Shaping a nanobody for yeast cytochrome oxidase assembly factor 4

How does a protein grip a surface that is already comfortable in water? This site on cytochrome oxidase assembly factor 4, from Saccharomyces cerevisiae, spreads polar and charged side chains over helices and loops, and a binder must compensate them for the water it displaces.

The target sequence is: MSETGETSEYYKQALEEYKEVQEDEDPDVWDTRISKTGCYVENLALQLCHAETGDWRQCFNEMALFRKCWEKNGNRERVSTVDVDGTTSKDSEKKK

The starting nanobody is: EVQLVESGGGLVQPGGSLRLSCAASGRLSSLKMMAWYRQAPGKGRELVAGIYSRVLIKYADSVKGRFTISRDNAKNTLYLQMNSLRPEDTAVYYCAAESLSSYGGSLSNENYYDYWGQGTLVTVSS

The predicted pose of the binder on its target:
Amino acid sequence: MSETGETSEYYKQALEEYKEVQEDEDPDVWDTRISKTGCYVENLALQLCHAETGDWRQCFNEMALFRKCWEKNGNRERVSTVDVDGTTSKDSEKKK
Amino acid sequence: EVQLVESGGGLVQPGGSLRLSCAASGRLSSLKMMAWYRQAPGKGRELVAGIYSRVLIKYADSVKGRFTISRDNAKNTLYLQMNSLRPEDTAVYYCAAESLSSYGGSLSNENYYDYWGQGTLVTVSS
């Protein structure tokens, strides 16, 4: 049974780009904003996949990597804003 | 607002080379997605080469191995090196860019590009 780890060419490309971004003396607005999320590489990998394929259904691996990173870095509130149609996230399960 | 101006087109014999440049005015640093499109007589515009950031590059199958796209953010310039040119490469070549990455841009979808140059003619003829 071969092990087919979660390997994304877009993740590898994004990692390479991130190294260059970290060396940049004049970071652009996009790089600054995304770096603040803690998920620059995962975000860029997802963007690269869609930029090339035009079809997010071919990007499930990259999406999964991004979601894991997003939750790990405490960015969950942005994911849950979709629920502001007012019906679901009862404040976070905080309520008993 | 960004203006894009192409240059470097001309007449060249088959097998020859040309280098296209696209000079941008304004702040290129917010343009993550840029591309070269071309329009041959009787056809719609089609992607030739696109670049997202500095690392993702996509080429039309018909130009792979012959054309190279690159960008120089410091000079606000996008380049297309065209080698081994063929008569079917004859077209008006356009530079295009997306002003903001909003979500899910696609290099091959011309509707994601907000800025377009006026075009530069490349003619490959023996």
């Amino acid at each position: 049974m071969s092990e087919t780890g979660e390997t994304s060419e877009y993740y590898k490309q994004a990692l390479e780009e991130y190294k260059e971004v970290q060396e940049d003396e004049d970071p652009d607005v996009w790089d600054t904003r995304i770096s603040k999320t803690g998920c620059y590489v995962e975000n860029l990998a997802l963007q690269l996949c869609h930029a090339e394929t035009g079809d997010w259904r071919q990007c499930f691996n990259e999406m999964a990597l991004f979601r894991k990173c997003w939750e790990k870095n405490g960015n969950r509130e942005r994911v849950s804003t979709v629920d502001v149609d007012g019906t679901t996230s009862k404040d976070s399960e905080k309520k008993k | 607002e960004v203006q894009l101006v192409e240059s470097g087109g001309g007449l060249v014999q088959p097998g020859g080379s040309l280098r296209l440049s696209c000079a941008a005015s304004g702040r290129l640093s917010s343009l993550k997605m840029m591309a070269w499109y071309r329009q041959a007589p009787g056809k719609g515009r089609e992607l030739v080469a696109g670049i997202y950031s500095r690392v993702l590059i996509k080429y039309a199958d018909s130009v792979k191995g012959r054309f190279t796209i690159s960008r120089d953010n410091a000079k606000n310039t996008l380049y297309l090196q065209m080698n081994s040119l063929r008569p079917e490469d004859t077209a008006v070549y356009y530079c295009a860019a997306e002003s903001l990455s909003s979500y899910g841009g696609s290099l091959s979808n011309e509707n994601y590009y907000d800025y377009w140059g006026q075009g530069t003619l490349v003619t490959v003829s023996s």

Residues are numbered sequentially along each chain, not by an antibody scheme, and CDR1, CDR2 and CDR3 are the nanobody's binding loops. Every structure and outcome here is computed, not measured. Each mutant is made from the running best and compared with it, beginning with the starting design.

The binder's K32, in CDR1, has no assignable partners, because the starting design cannot be placed reliably on the target. What does K32->R do to affinity? The prediction shows no discernible effect, so the starting design stays. R32 is modelled in salt bridges with target D28 and D31 and against W30, but these contacts bring no clear advantage.

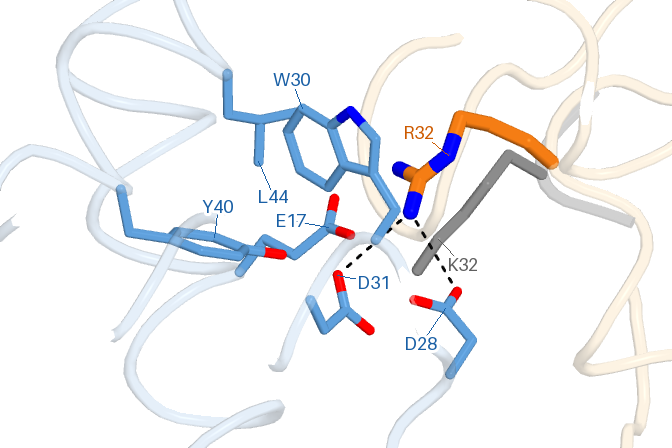
K32->R near target D28, W30 and D31, with the old side chain gray, the new one orange and target residues blue. Here and below, any dashes link polar atoms that lie close in one sampled model; the discussion ignores those that don't recur across predictions.

Does K32->N/R54->D/L56->Y, which alters CDR1 and CDR2 of the same unplaced design, make the association less stable? Yes, predicted stability falls. The mutant has no dependable pose either, so contacts cannot explain the loss, though shedding positive charge may suit this acidic target poorly.

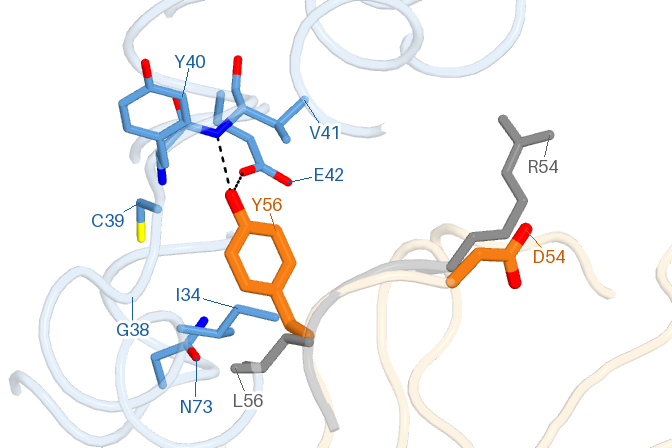
L56->Y and R54->D near target Y40, V41 and E42, with the old binder laid onto the new pose.

True or false: R54->Y/G105->L/S106->W, in CDR2 and CDR3 and again with no known contacts to lose, would boost affinity. False; predicted affinity goes down. The placement remains uncertain, and the added hydrophobic bulk apparently finds no good home.

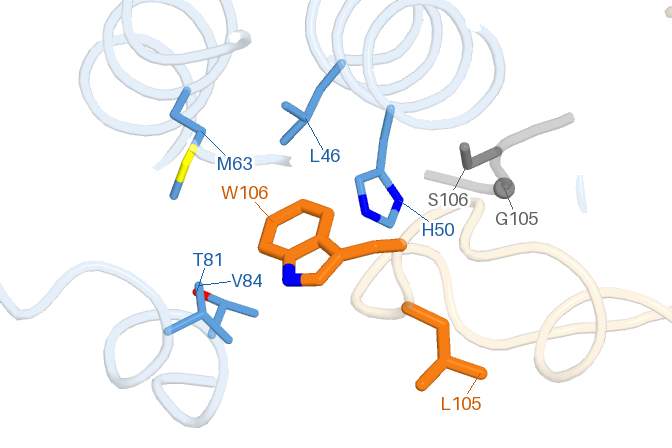
S106->W and G105->L near target L46, H50 and M63, with the old binder laid onto the new pose.

S30->R/S53->R/Y103->P changes one residue in each loop, none with an established partner. How does affinity respond? Predicted affinity increases greatly, and this mutant becomes the running best. R30 forms salt bridges with target D26 and D28. R53 lies against target E17, bridges to E17 and D31, and hydrogen bonds to Y40, while P103 makes no lasting contact. The arginines plausibly anchor the binder among the carboxylates, but the three mutations arrive together and share the credit.

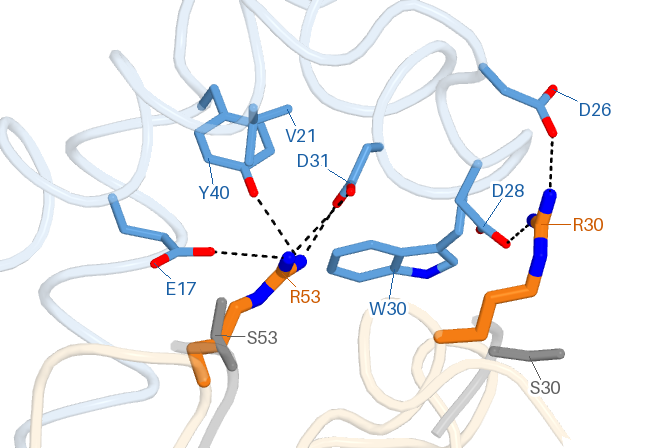
S53->R and S30->R among target E17, D26, D28, D31 and Y40.

In CDR3, L100 rests against target D28. Does L100->D make the association less stable? Yes, the modelled association weakens. D100 holds no partner, and although the binder's K32 gains salt bridges, R30 and R54 lose theirs to target D26, D28 and E17. A carboxylate so near D28 is probably repelled.

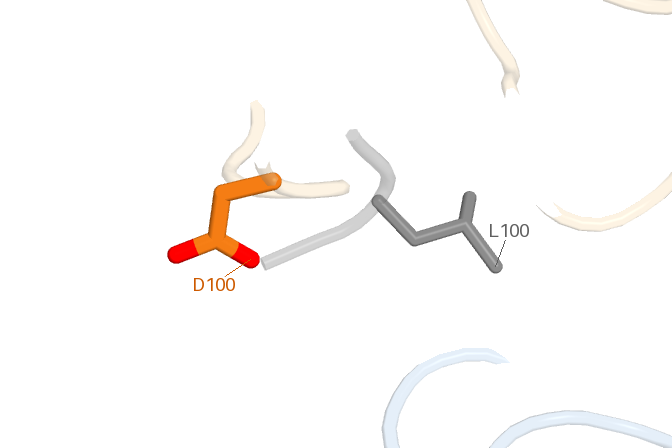
L100->D, with the old binder laid onto the new pose and no target residue close enough to draw.

The binder's R30 pairs with target D26 and D28, and its L100 touches D28. Its V55, in CDR2, nestles against target Q13, E17 and L48, with a backbone hydrogen bond to Q13. Would R30->N/V55->T/L100->D boost affinity? No, predicted affinity drops. The pose shifts, N30 and D100 are disengaged, and T55 only grazes the target. Since L100->D is harmful alone, the cost of the other mutations is unclear.

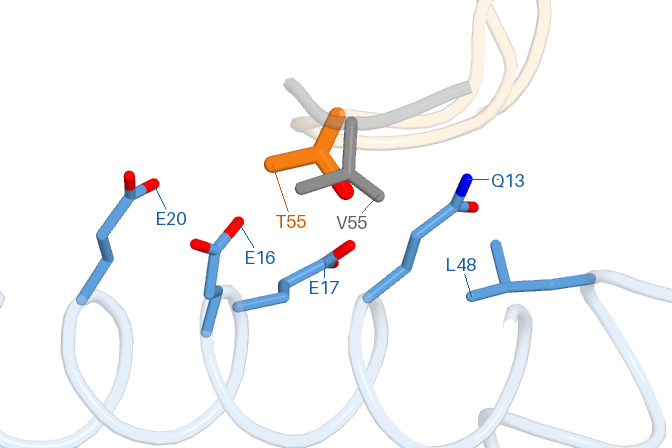
V55->T beside target Q13, E17, E20 and L48.

Y52, in CDR2, hydrogen bonds to target Q47 and lies over L48 and A51. What is the effect of Y52->S? Predicted affinity decreases sharply, and the binder can no longer be placed with confidence. Serine keeps a hydroxyl but lacks the ring, which suggests that tyrosine's reach and nonpolar surface are what matter.

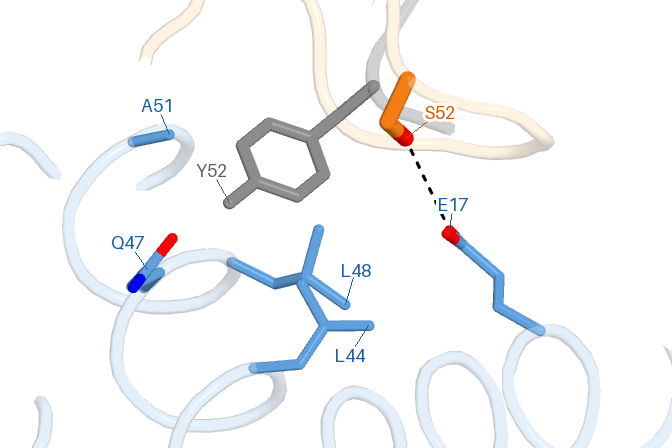
Y52->S beside target L44, Q47, L48 and A51.

The binder's R27, in CDR1, pairs with target D24 and D26; its V55 contacts Q13, E17 and L48, and its S101 brushes W30. Does R27->N/V55->K/S101->L destabilize the association? No, computed stability is about the same, and the mutations are not kept. In a shifted pose, K55 bridges to target E20, N27 and L101 lack steady partners, and the binder's R30 loses its salt bridges. Gains and losses may cancel.

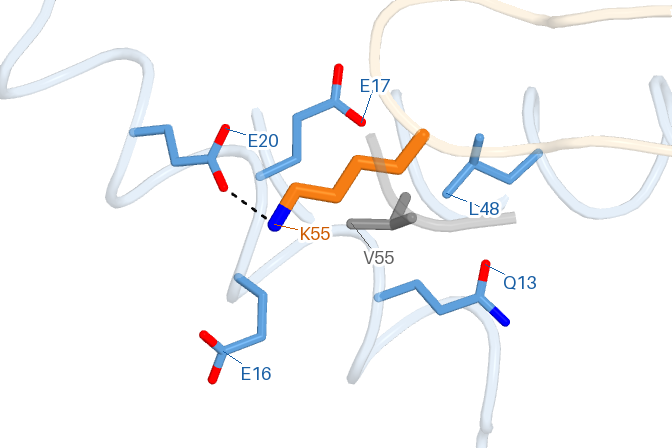
V55->K beside target Q13, E17, E20 and L48.

S106, in CDR3, only skims target H50, A51 and G54. True or false: S106->N would boost affinity. True, predicted affinity goes up slightly, and the mutation joins the running best. N106 hydrogen bonds to the target backbone at H50 and A51 and sits against G54. The longer amide probably spans a gap that serine cannot.

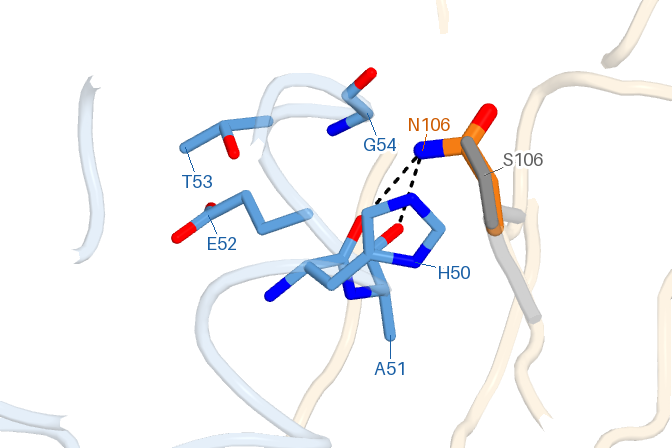
S106->N beside target H50, A51 and G54.

The binder's R53 engages target E17, D31 and Y40, its R54 bridges to E17 and touches E20, and its L100 leans on D28 and W30. How does R53->K/R54->N/L100->Y affect affinity? Affinity is predicted to decrease. K53 keeps the D31 salt bridge, N54 hydrogen bonds to E17 and E20, and Y100 retains leucine's partners. The lost ion pairs with target E17 are a plausible cause, though this mutant isolates none of the changes.

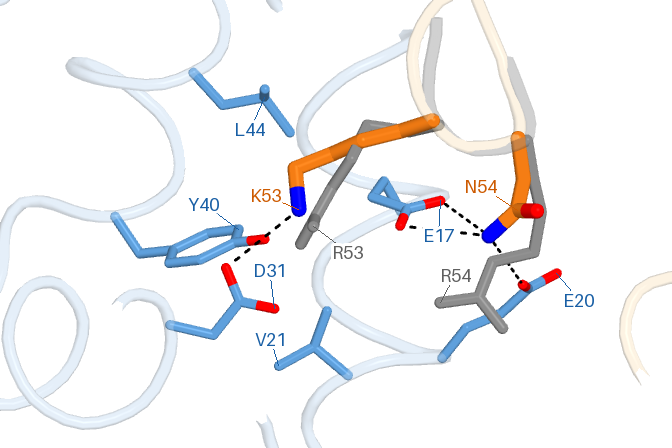
R53->K and R54->N near target E17, E20, D31 and L44.

Y112, in CDR3, has only glancing contact with target H50. Does Y112->D make the association less stable? Probably, though the prediction leaves some doubt. D112 finds no steady partner, and the binder's R27 and R30 lose salt bridges to target D24 and D28. The extra negative charge may be unwelcome.

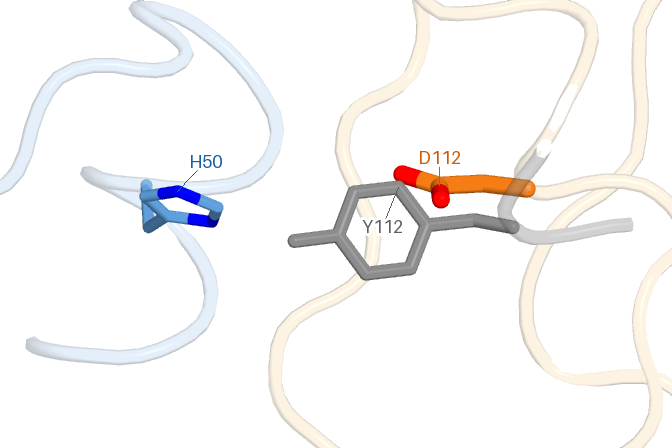
Y112->D beside target H50.

E98, in CDR3, makes no sustained contact with the target. Would E98->Q boost affinity? Yes, predicted affinity goes up, and this mutant becomes the running best. Q98 has no partner either. The binder's Y52 gains contact with target L44 while N106 loses its bonds to H50 and A51, so contacts offer little explanation. Removing a carboxylate may ease repulsion from the acidic target or change how the loop sits.

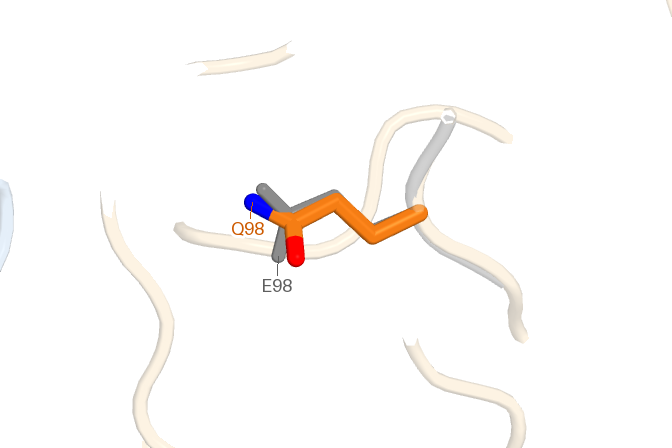
E98->Q, with the old binder laid onto the new pose and no target residue close enough to draw.

The binder's V55 now fits against target Q13, E16, E17 and L48. What does V55->I do to affinity? Computed affinity decreases. I55 keeps most of those contacts but not E16, and neighboring R54 loses its backbone hydrogen bond to target E17. The extra carbon may nudge a closely fitted loop out of place.

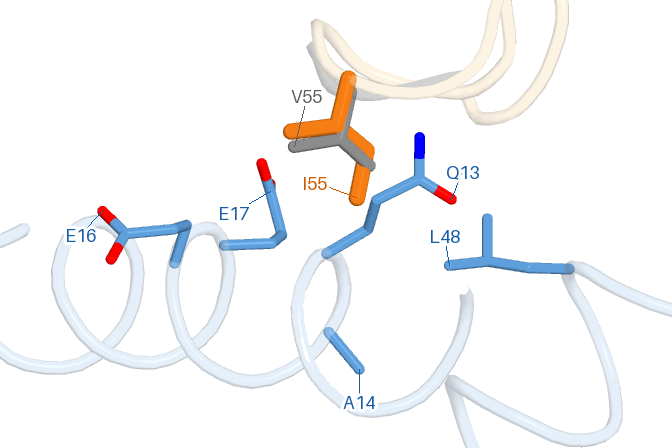
V55->I among target Q13, E16, E17 and L48.

The binder's K32 and Q98 have no steady partners, whereas its Y112 now hydrogen bonds to target S89 and the K90 backbone and rests on K90. Does K32->M/Q98->R/Y112->D weaken the association? In the prediction it probably does. M32 reaches target W30, but R98 and D112 engage nothing consistently. Losing the tyrosine's contacts or the lysine's charge could be responsible; the effects cannot be separated.

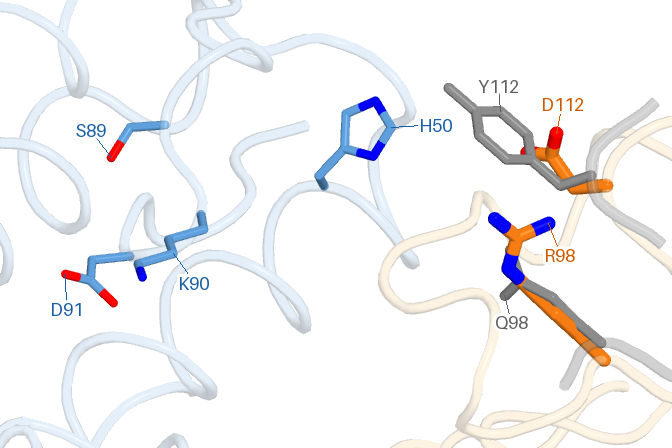
Y112->D and Q98->R with target H50, S89, K90 and D91.

I57, in CDR2, lies at the edge of contact with target E52. True or false: I57->E would boost affinity. False; predicted affinity stays level, and isoleucine remains. E57 is just as marginal a contact, which suggests that an added acid can be tolerated at the fringe of the interface.

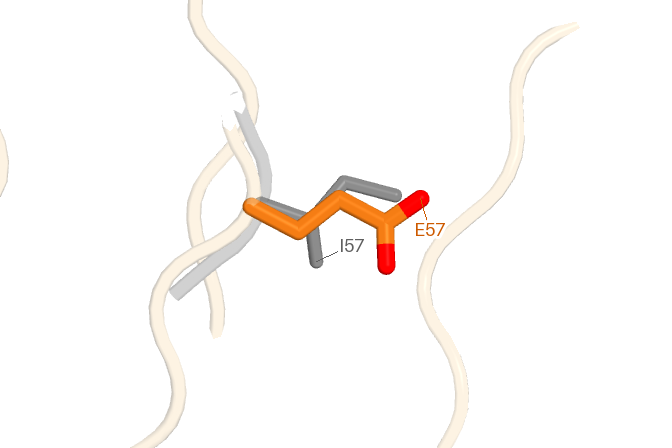
I57->E, with no target residue close enough to draw.

The binder's R53 bridges to target E17 and D31 and hydrogen bonds to Y40. What is the effect of R53->K alone? No discernible change in affinity is predicted, so arginine stays. K53 reproduces those interactions and also touches target L44, so either long cation seems to serve. The earlier loss with R53->K/R54->N/L100->Y therefore more likely reflects the other two mutations, or the combination.

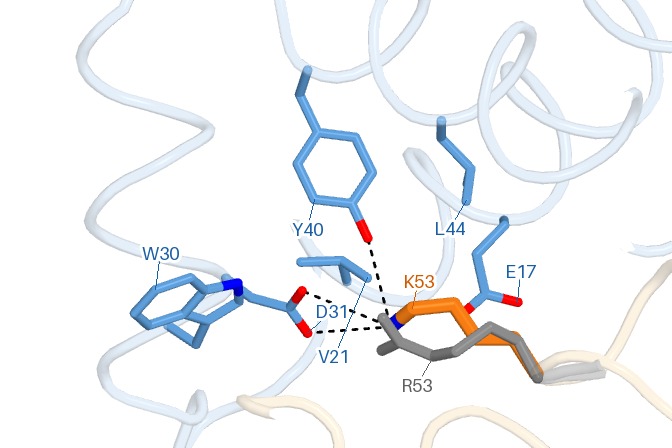
R53->K among target E17, D31, Y40 and L44.

The binder's K32 has no persistent target contact in the running best. Does K32->N alone make the association less stable? Yes, the modelled association becomes far less stable. N32 has no partner either, so direct contacts do not explain this. Elsewhere, the binder's R54 loses its salt bridge and backbone bond to target E17, and L100 leaves target W30. Lysine may supply longer-range attraction, an inference consistent with arginine being tolerated here earlier and the methionine-bearing mutant probably faring worse.

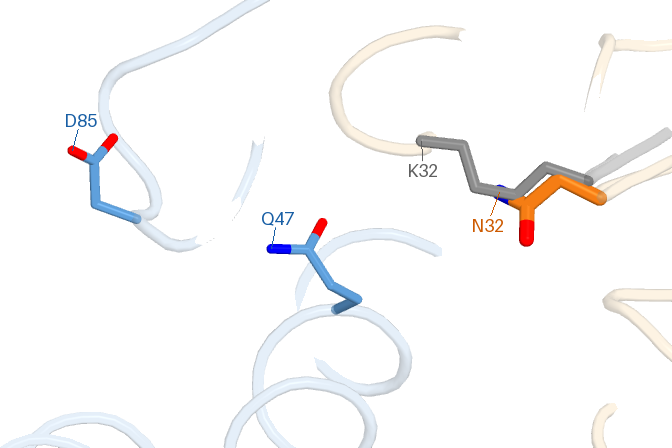
K32->N with target Q47 and D85.

P103, in CDR3, now sits against target D85. Would P103->H boost affinity? No, expected affinity stays level, and proline is retained. H103 makes no regular contact, so the touch on D85 probably contributes little.

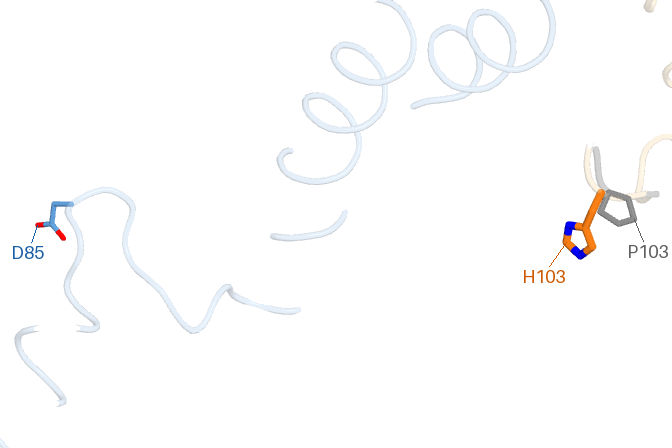
P103->H beside target D85.

The binder's R30 pairs with target D28, its G105 uses its backbone to hydrogen bond with target H50 and A51, and its N106 now bonds to target D91. How does R30->H/G105->V/N106->F affect affinity? Predicted affinity decreases steeply, and no reliable pose remains. Histidine is mostly uncharged, valine restricts the backbone, and phenylalanine cannot replace the amide's hydrogen bond; any of these could contribute.

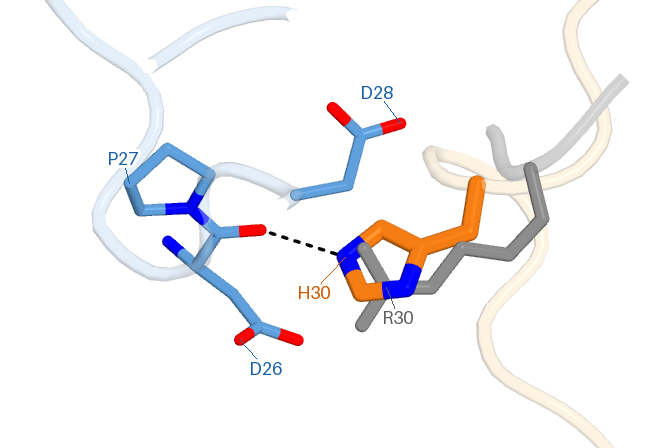
R30->H beside target D26, P27 and D28.

The best design overall carries S30->R/S53->R/E98->Q/Y103->P/S106->N. It is predicted to bind far better than the start, with moderate confidence in the modelled interface.

Its sequence is: EVQLVESGGGLVQPGGSLRLSCAASGRLSRLKMMAWYRQAPGKGRELVAGIYRRVLIKYADSVKGRFTISRDNAKNTLYLQMNSLRPEDTAVYYCAAQSLSSPGGNLSNENYYDYWGQGTLVTVSS

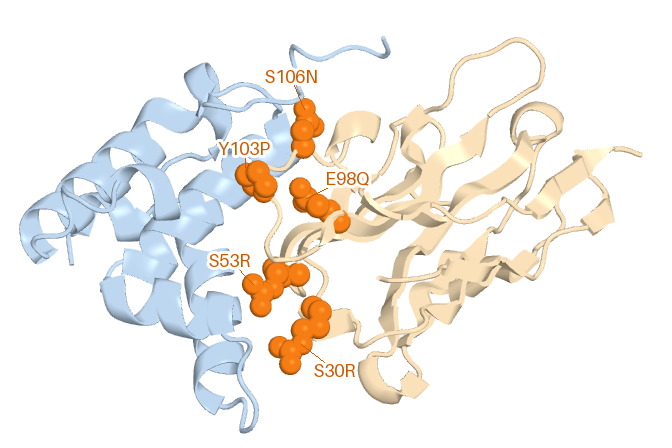
The whole final complex, with the target pale blue, the binder pale orange and the side chains that differ from the start as orange spheres.

What, then, does this target want? The predictions favor long, positive side chains facing its acids: binder R27 and R30 at target D26 and D28, arginine or lysine at binder position 53 between target E17 and D31, and binder R54 at target E17 and E20. They also favor a positive residue at binder position 32 and glutamine over glutamate at 98, although neither makes a steady contact in the final design.

Beside these charges, the predictions favor the aromatic Y52 over target L44, L48 and A51, the compact V55 against the helix bearing target Q13 and E17, and a nonpolar residue such as L100 by target D28 and W30. Further along CDR3, the backbones of G105 and L107 bond to target A51, while the polar groups of N106 and Y112 reach the target loop from S89 to D91.

The predictions argue against an acid at binder position 100 and probably at 112, serine in place of the ring at 52, isoleucine at 55 and asparagine at 32. They also warn against sets of mutations that remove the positive charge at 30 or 54.